# Reading a minibinder interface on a bacterial PTS EIIA domain

The binder covers a largely nonpolar face of a target helix, together with neighbouring loops and a histidine on a strand. The target is a bacterial PTS EIIA type-2 domain-containing protein, and the binder is a helical miniprotein of 92 residues. Nothing here is measured: the structures and the effects on binding all come from computation.

Target sequence: MKILDLIDPQCIKLELESRKKKELAEEMADLLFQSGKIKEKEKVKETMMEREKKGSSGIGEGIAIPHIMSSEVSQTLMAFGQSKKGINFASIDGKPIYLVFLLIGPANDAMLHLKILAKLCRFLHNSLFKEALLNANSKEEIIQAFAEEEKREG

Starting binder: SYLEILYELAREFEREFGSDEDLVQVLEALRSYLESGDDEAYDRAMDKFKNERDISSLLIAVRFYFRSGDEPLFRKALEELLREAIERRRNQ

Here is the predicted structure of the unmutated complex.
Amino acid sequence: MKILDLIDPQCIKLELESRKKKELAEEMADLLFQSGKIKEKEKVKETMMEREKKGSSGIGEGIAIPHIMSSEVSQTLMAFGQSKKGINFASIDGKPIYLVFLLIGPANDAMLHLKILAKLCRFLHNSLFKEALLNANSKEEIIQAFAEEEKREG
Amino acid sequence: SYLEILYELAREFEREFGSDEDLVQVLEALRSYLESGDDEAYDRAMDKFKNERDISSLLIAVRFYFRSGDEPLFRKALEELLREAIERRRNQ
């Protein structure tokens, strides 16, 4: 499974405007709604906020991987967001986040979410991959970064 | 609790598959982390398995779900981690 196959280019957003957790949930739900992936954006926003109450998906070093189960989608997909300004997300290291990887899928895809998370964490161990995403200025550069890392990891 | 899940699965896997060096190392790293929150000890365990891509990735996933408070996914990730530890041994 390739991570890039989960990301519709319409679900990539550079220069996220959000500065706080609730704003980010709204912005990412809007991204999914405007790309046609969901119909009930308020439901998805609320599910994201409820998930975050269980514990922060901000894993440190500027990265958050929010993950939710929702009947709004029939297949697991990933939305990607990049923030230049930083978002106060209550990450485990107390620092802002700059890269957001939202996983959303139907409830029966839990094993697929695990496999995606494991692979994504391997990609994020590569500082060159992280820097490529942080410094990207176009959706094409984001897509290129995922494609190149997929080749390196094999 | 997360420690109770670990002890339950450890007993099941050791009963079904017997003692295994990789399984013991993984269980010791997890027990230490869940008891003390010692990220450095957990990172050392991940470094020991850095060339075992599946095991190291699953160690990352287990910590992620513990920190994010997702107990059902923590359990699933832990089950897969223990299975990989045993299967790696069988392929040697």

Binder helix 4 runs from target R122 and C121, past L117, to H67 and I92. Binder helix 5 lies against target A110, M111 and L114. Every change is made in the binder, and each mutant is compared with the working design, the best one so far.

## Helix 4 and the turn into helix 5

Do A61G, D70S and L73R together strengthen predicted binding? Binder A61 grazes target L114 and L117, D70 grazes target H67, and L73 rests on target A110.

Result: No, predicted binding gets weaker, and the model cannot place the mutant reliably. Glycine may loosen the helix, and arginine brings charge to a nonpolar spot, but their effects cannot be separated.

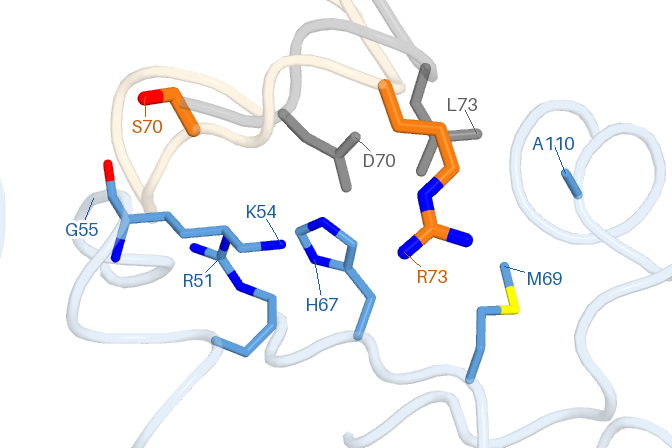
L73R and D70S, laid onto the earlier pose near target H67 and A110, with old side chains gray, new ones orange and target residues blue. Throughout, dashed lines are the polar contacts of just the one model drawn; some don't hold up in repeat predictions, and the text doesn't count them.

Can I60L be regarded as beneficial for engaging the target? Binder I60 sits against target C121.

Result: No, it is predicted to be detrimental in this background. No dependable pose emerges, so contacts cannot explain the loss.

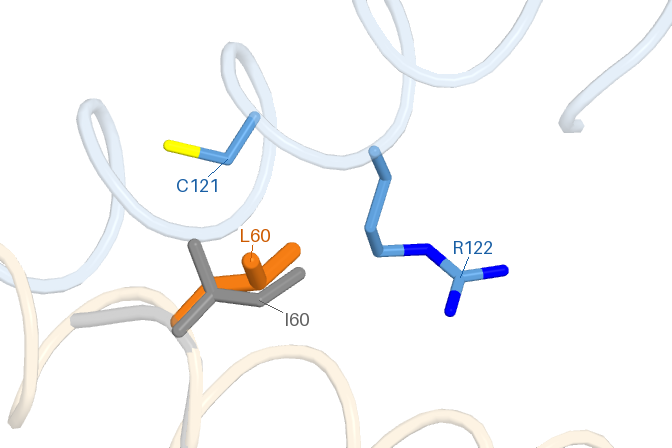
I60L, laid onto the earlier pose beside target C121 and R122.

Is the target expected to be bound less tightly after L73M? The binder's leucine touches target A110.

Result: No, the prediction is much tighter binding. M73 keeps target A110 and adds L114, which binder E80 now also meets. The flexible, unbranched methionine probably fits this nonpolar patch better. L73M enters the working design.

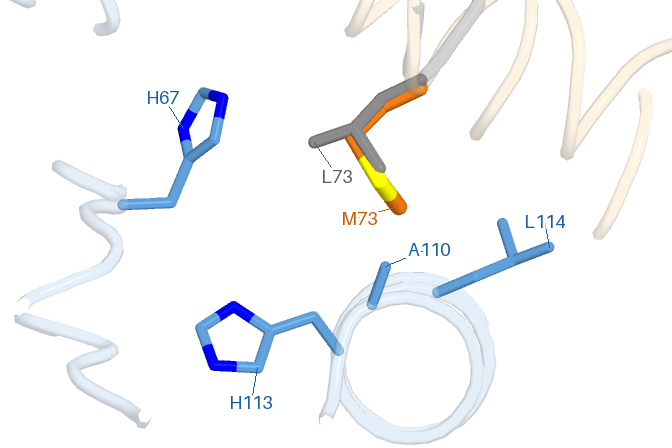
L73M with target H67, A110, H113 and L114.

What happens to predicted binding with L58P, A61H and F64A? Binder L58 contacts target L114, A61 lies at the edge of target L114 and L117, and F64 nestles among target I59, I65, H67 and L117.

Result: It likely falls sharply, with no trustworthy pose. Proline can break a helix, histidine may crowd the interface, and alanine removes a well-surrounded ring. Any of these could be responsible.

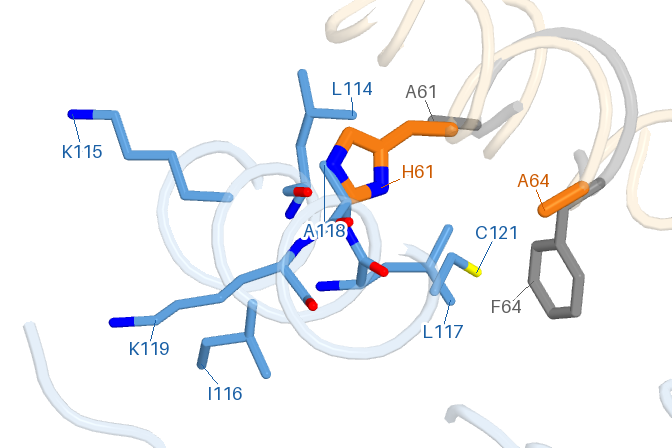
F64A and A61H, laid onto the earlier pose near target L114, L117, A118 and C121.

## Around target L114 and H67

Does E80A strengthen predicted binding? Binder E80 leans on target M111 and L114.

Result: No, predicted binding weakens. Alanine makes no lasting contact with the target. Glutamate's carbon stem probably helps cover these nonpolar residues despite its charged tip.

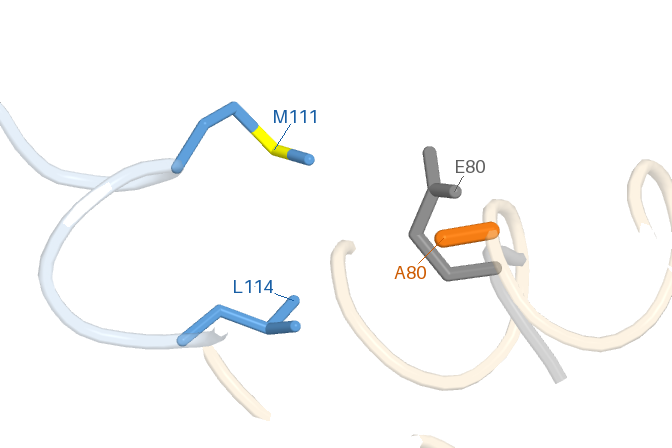
E80A with target M111 and L114.

Can D70E be regarded as beneficial? In the working design, binder D70 hydrogen-bonds to target H67.

Result: No, it is predicted to be highly detrimental, and the binder's placement becomes uncertain. The charge is unchanged, so the extra carbon may misalign the hydrogen bond or disturb the loop.

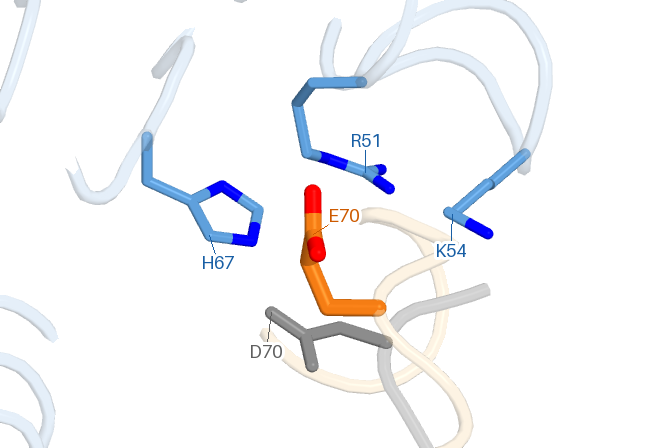
D70E, laid onto the earlier pose near target R51, K54 and H67.

Is the target expected to be bound less tightly after F64N, Y65F and E80A? Binder F64 contacts target I59, I65, H67 and L117, Y65 contacts target H67 and L117, and E80 contacts target M111 and L114.

Result: Yes, much less tightly in the model, and the pose shifts. Binder N64 hydrogen-bonds through its backbone to target R51 and also bonds to the backbone of target I65. Binder F65 adds target A110 and L114, while A80 loses touch and binder R67 leaves target I92. The new hydrogen bonds apparently do not repay the lost packing, although the three changes act together.

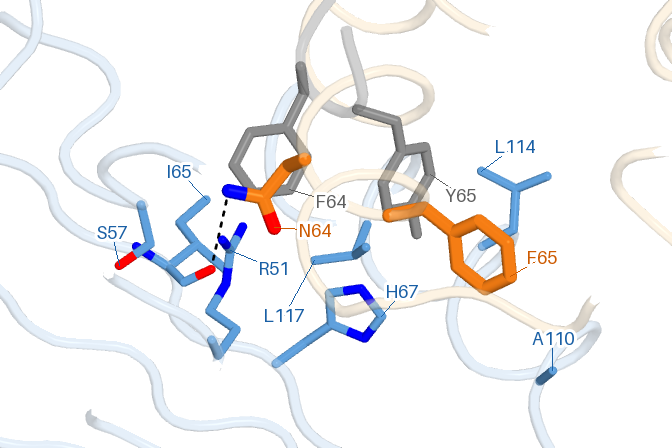
F64N and Y65F with target R51, I65, H67, L114 and L117.

## Along the target helix

What happens to predicted binding when I60L is made with M73 present? Binder I60 again touches target C121.

Result: It likely rises sharply. Binder L60 reaches target C121, R122 and H125, and binder A61 settles against target A118. Leucine branches farther from the backbone and may span this surface better. The same change hurts in the starting design, so its value appears to depend on M73. I60L is carried forward.

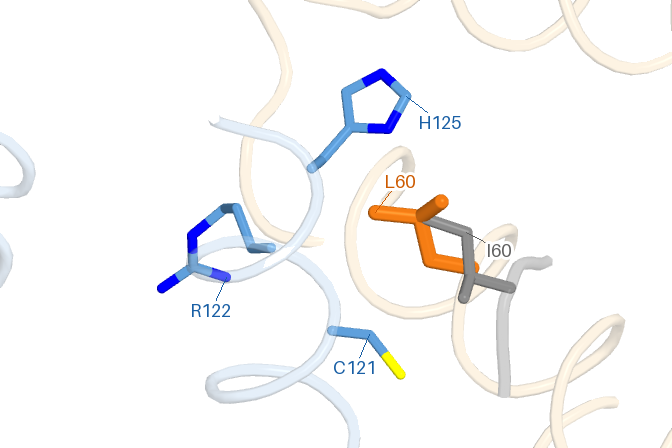
I60L with target C121, R122 and H125.

Do D43E, M46V and Y65F strengthen predicted binding? Binder D43 and M46, in helix 3, have no persistent target contact, while Y65 lies against target H67 and L117.

Result: No, predicted binding gets much weaker. The helix 3 positions still make no stable contact. Binder F65 keeps target L117 but trades H67 for L114, and binder D70 gains a salt bridge to target R51. Y65F is the natural suspect, though this mutant does not isolate it.

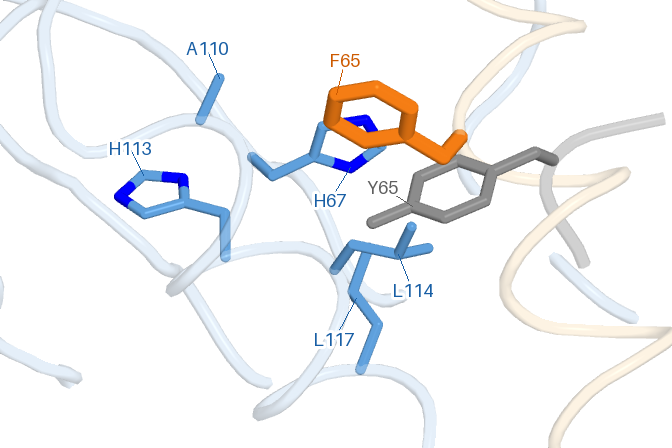
Y65F with target H67, L114 and L117.

Can Y65F alone be regarded as beneficial? The change removes only the hydroxyl from the binder ring that meets target H67 and L117.

Result: No, it is predicted to be highly detrimental, and the pose is unreliable. The hydroxyl may suit the polar surroundings of target H67, but no specific hydrogen bond is seen that would confirm this.

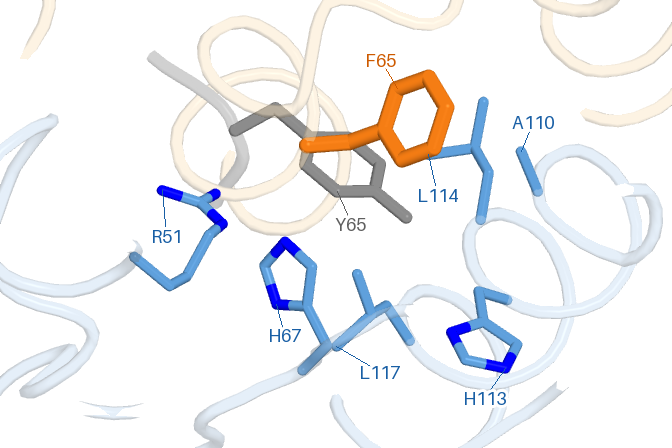
Y65F with target R51, H67, H113 and L117.

## The interface rim and the supporting helices

Is the target expected to be bound less tightly after R67K, G69A and M73F? Binder R67 rests on target I92, G69 brushes target K54, and M73 covers target A110 and L114.

Result: Yes, the prediction is far looser binding, without a well-defined pose. A rigid ring may not fit where methionine does, or the loop may need glycine's flexibility. No single change can be blamed.

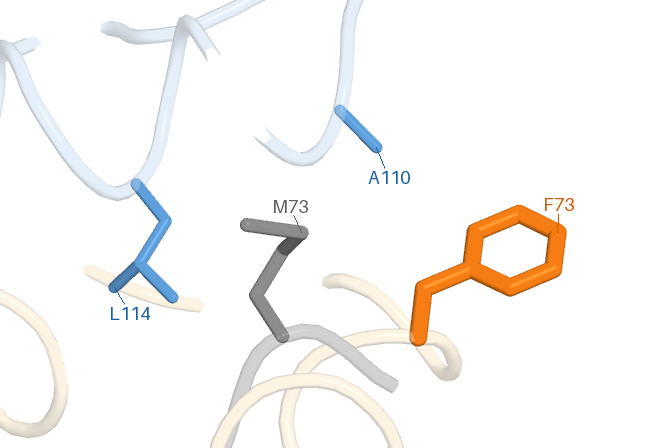
M73F, laid onto the earlier pose beside target A110 and L114.

What happens to predicted binding in the E16D mutant? Binder E16, in helix 1, has no regular contact with the target.

Result: It likely drops steeply, and the model finds no convincing placement. Contacts do not explain this. Aspartate favors helices less than glutamate does, so an effect on the fold is possible.

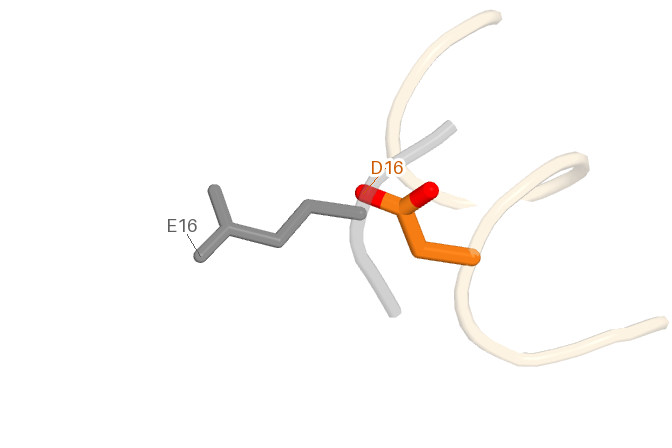
E16D, laid onto the earlier pose, with no target residue close enough to draw.

Do V24R, D54A and Y65L strengthen predicted binding? Binder V24 and D54 form no lasting target contacts, whereas Y65 meets target H67 and L117.

Result: No, predicted binding is far weaker and the pose is uncertain. Losing tyrosine again is a plausible cause, but the other changes could also unsettle the binder.

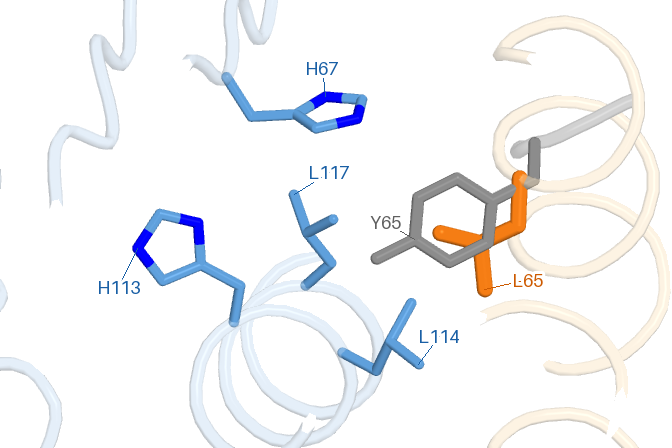
Y65L with target H67, H113, L114 and L117.

## From target R122 across to I92

Can R53N be regarded as beneficial? Binder R53 lies against target E153, forming a salt bridge and a hydrogen bond to its backbone.

Result: No, it is predicted to be inconsequential. Binder N53 instead touches and hydrogen-bonds to target R122. One polar partnership seems to replace another, and the working design keeps R53.

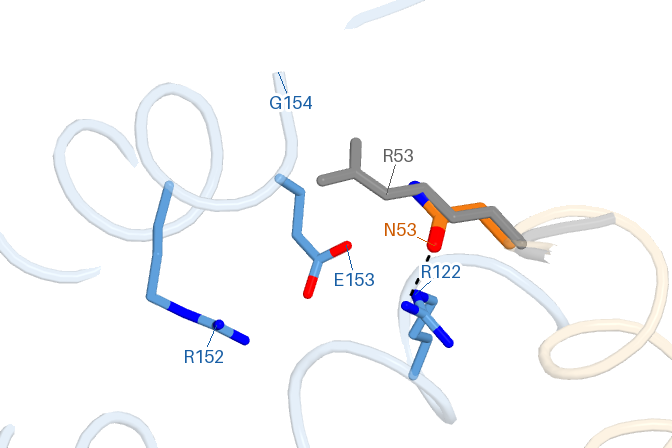
R53N with target R122 and E153.

Is the target expected to be bound less tightly after D43E, L58Y and K76L? Binder D43 has no stable target contact, L58 touches target L114, and K76 touches target A110 and L114.

Result: No, more tightly in the model. Binder Y58 adds target A118 and L76 adds target M111, while E43 still makes no lasting contact. Binder S57 loses its hydrogen bond to target R122, and M73 lets go of target A110. Fuller nonpolar coverage around target L114 probably outweighs these losses, though no change earns individual credit. All three join the working design.

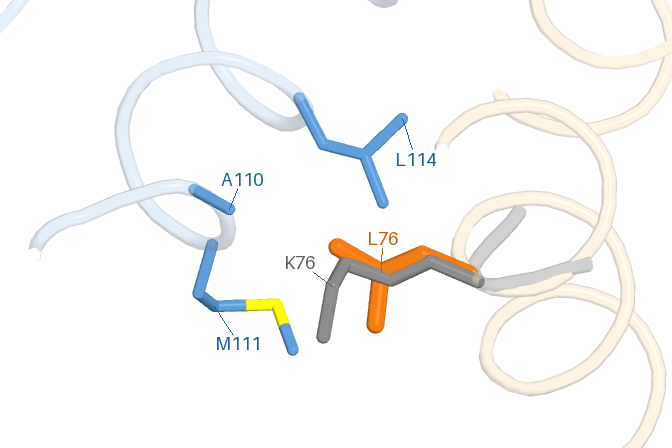
K76L with target A110, M111 and L114.

What happens to predicted binding in the S57A mutant? Binder S57 sits against target A118 and R122.

Result: It likely stays put. Alanine keeps both contacts, binder R67 gains a hydrogen bond to the backbone of target I59, and binder M73 regains target A110. The serine hydroxyl seems dispensable in this background. The change is not adopted.

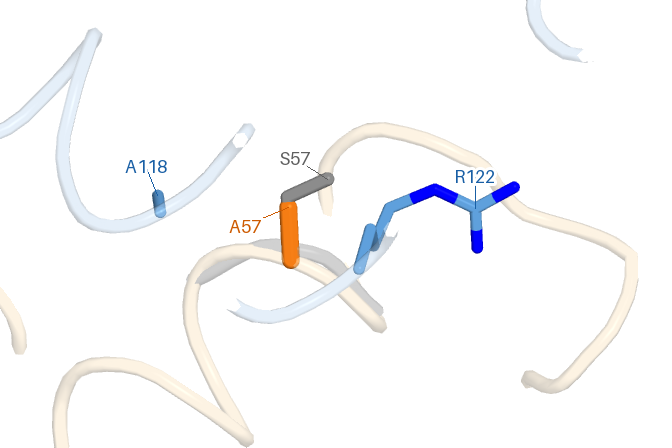
S57A with target A118 and R122.

Do K50D, R67Y and G69Q strengthen predicted binding? Binder K50 only skims target R122, R67 rests on target I92, and G69 skims target K54.

Result: No, predicted binding gets weaker. Binder D50 remains marginal to target R122, Y67 contacts target I59 and I92, Q69 meets target G55, and M73 regains target A110. These added contacts do not explain the decline. Replacing the loop glycine may cause strain, but that change is not tested alone.

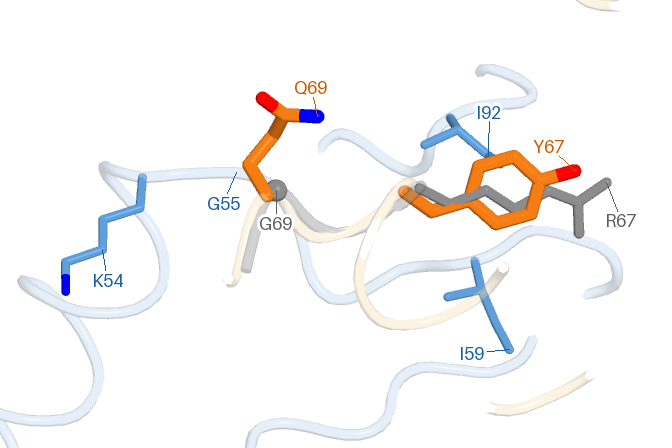
R67Y and G69Q with target K54, G55, I59 and I92.

## What this target wants from a binder

The best design carries D43E, L58Y, I60L, L73M and K76L. It is predicted to bind far better than the start, with a confidently modelled interface.

Final binder: SYLEILYELAREFEREFGSDEDLVQVLEALRSYLESGDDEAYERAMDKFKNERDISSYLLAVRFYFRSGDEPMFRLALEELLREAIERRRNQ

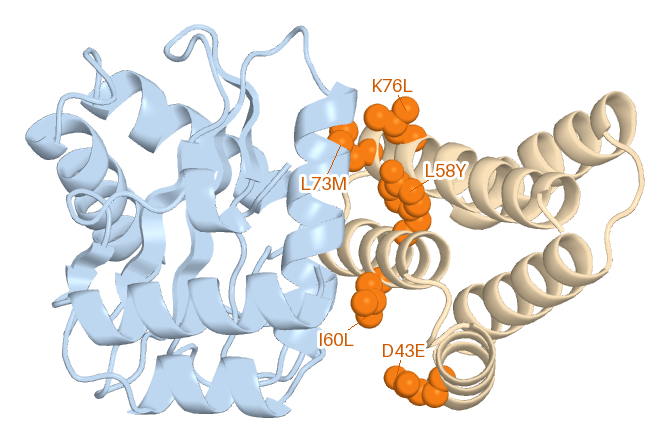
The whole final complex, with the target pale blue, the binder pale orange and side chains that differ from the start as orange spheres.

The predictions favor broad nonpolar coverage of the target helix. Around target A110, M111, L114 and A118, this comes from a flexible methionine at binder position 73, the long stem of E80, and Y58 and L76, which are supported only as part of a group. With M73 present, leucine is favored at binder position 60, facing target C121, R122 and H125.

Near target H67, the predictions favor tyrosine at binder position 65 and the short aspartate at 70. Binder F64, among target I59, I65 and L117, is also worth keeping, as are R67 and G69, although all three are replaced only in combinations. Binder positions 53 and 57 are more forgiving, accepting asparagine and alanine respectively.

The predictions argue against trimming binder E80, lengthening D70 or removing the hydroxyl of Y65. They also caution against assuming that a conservative change away from the interface, such as E16D, is harmless.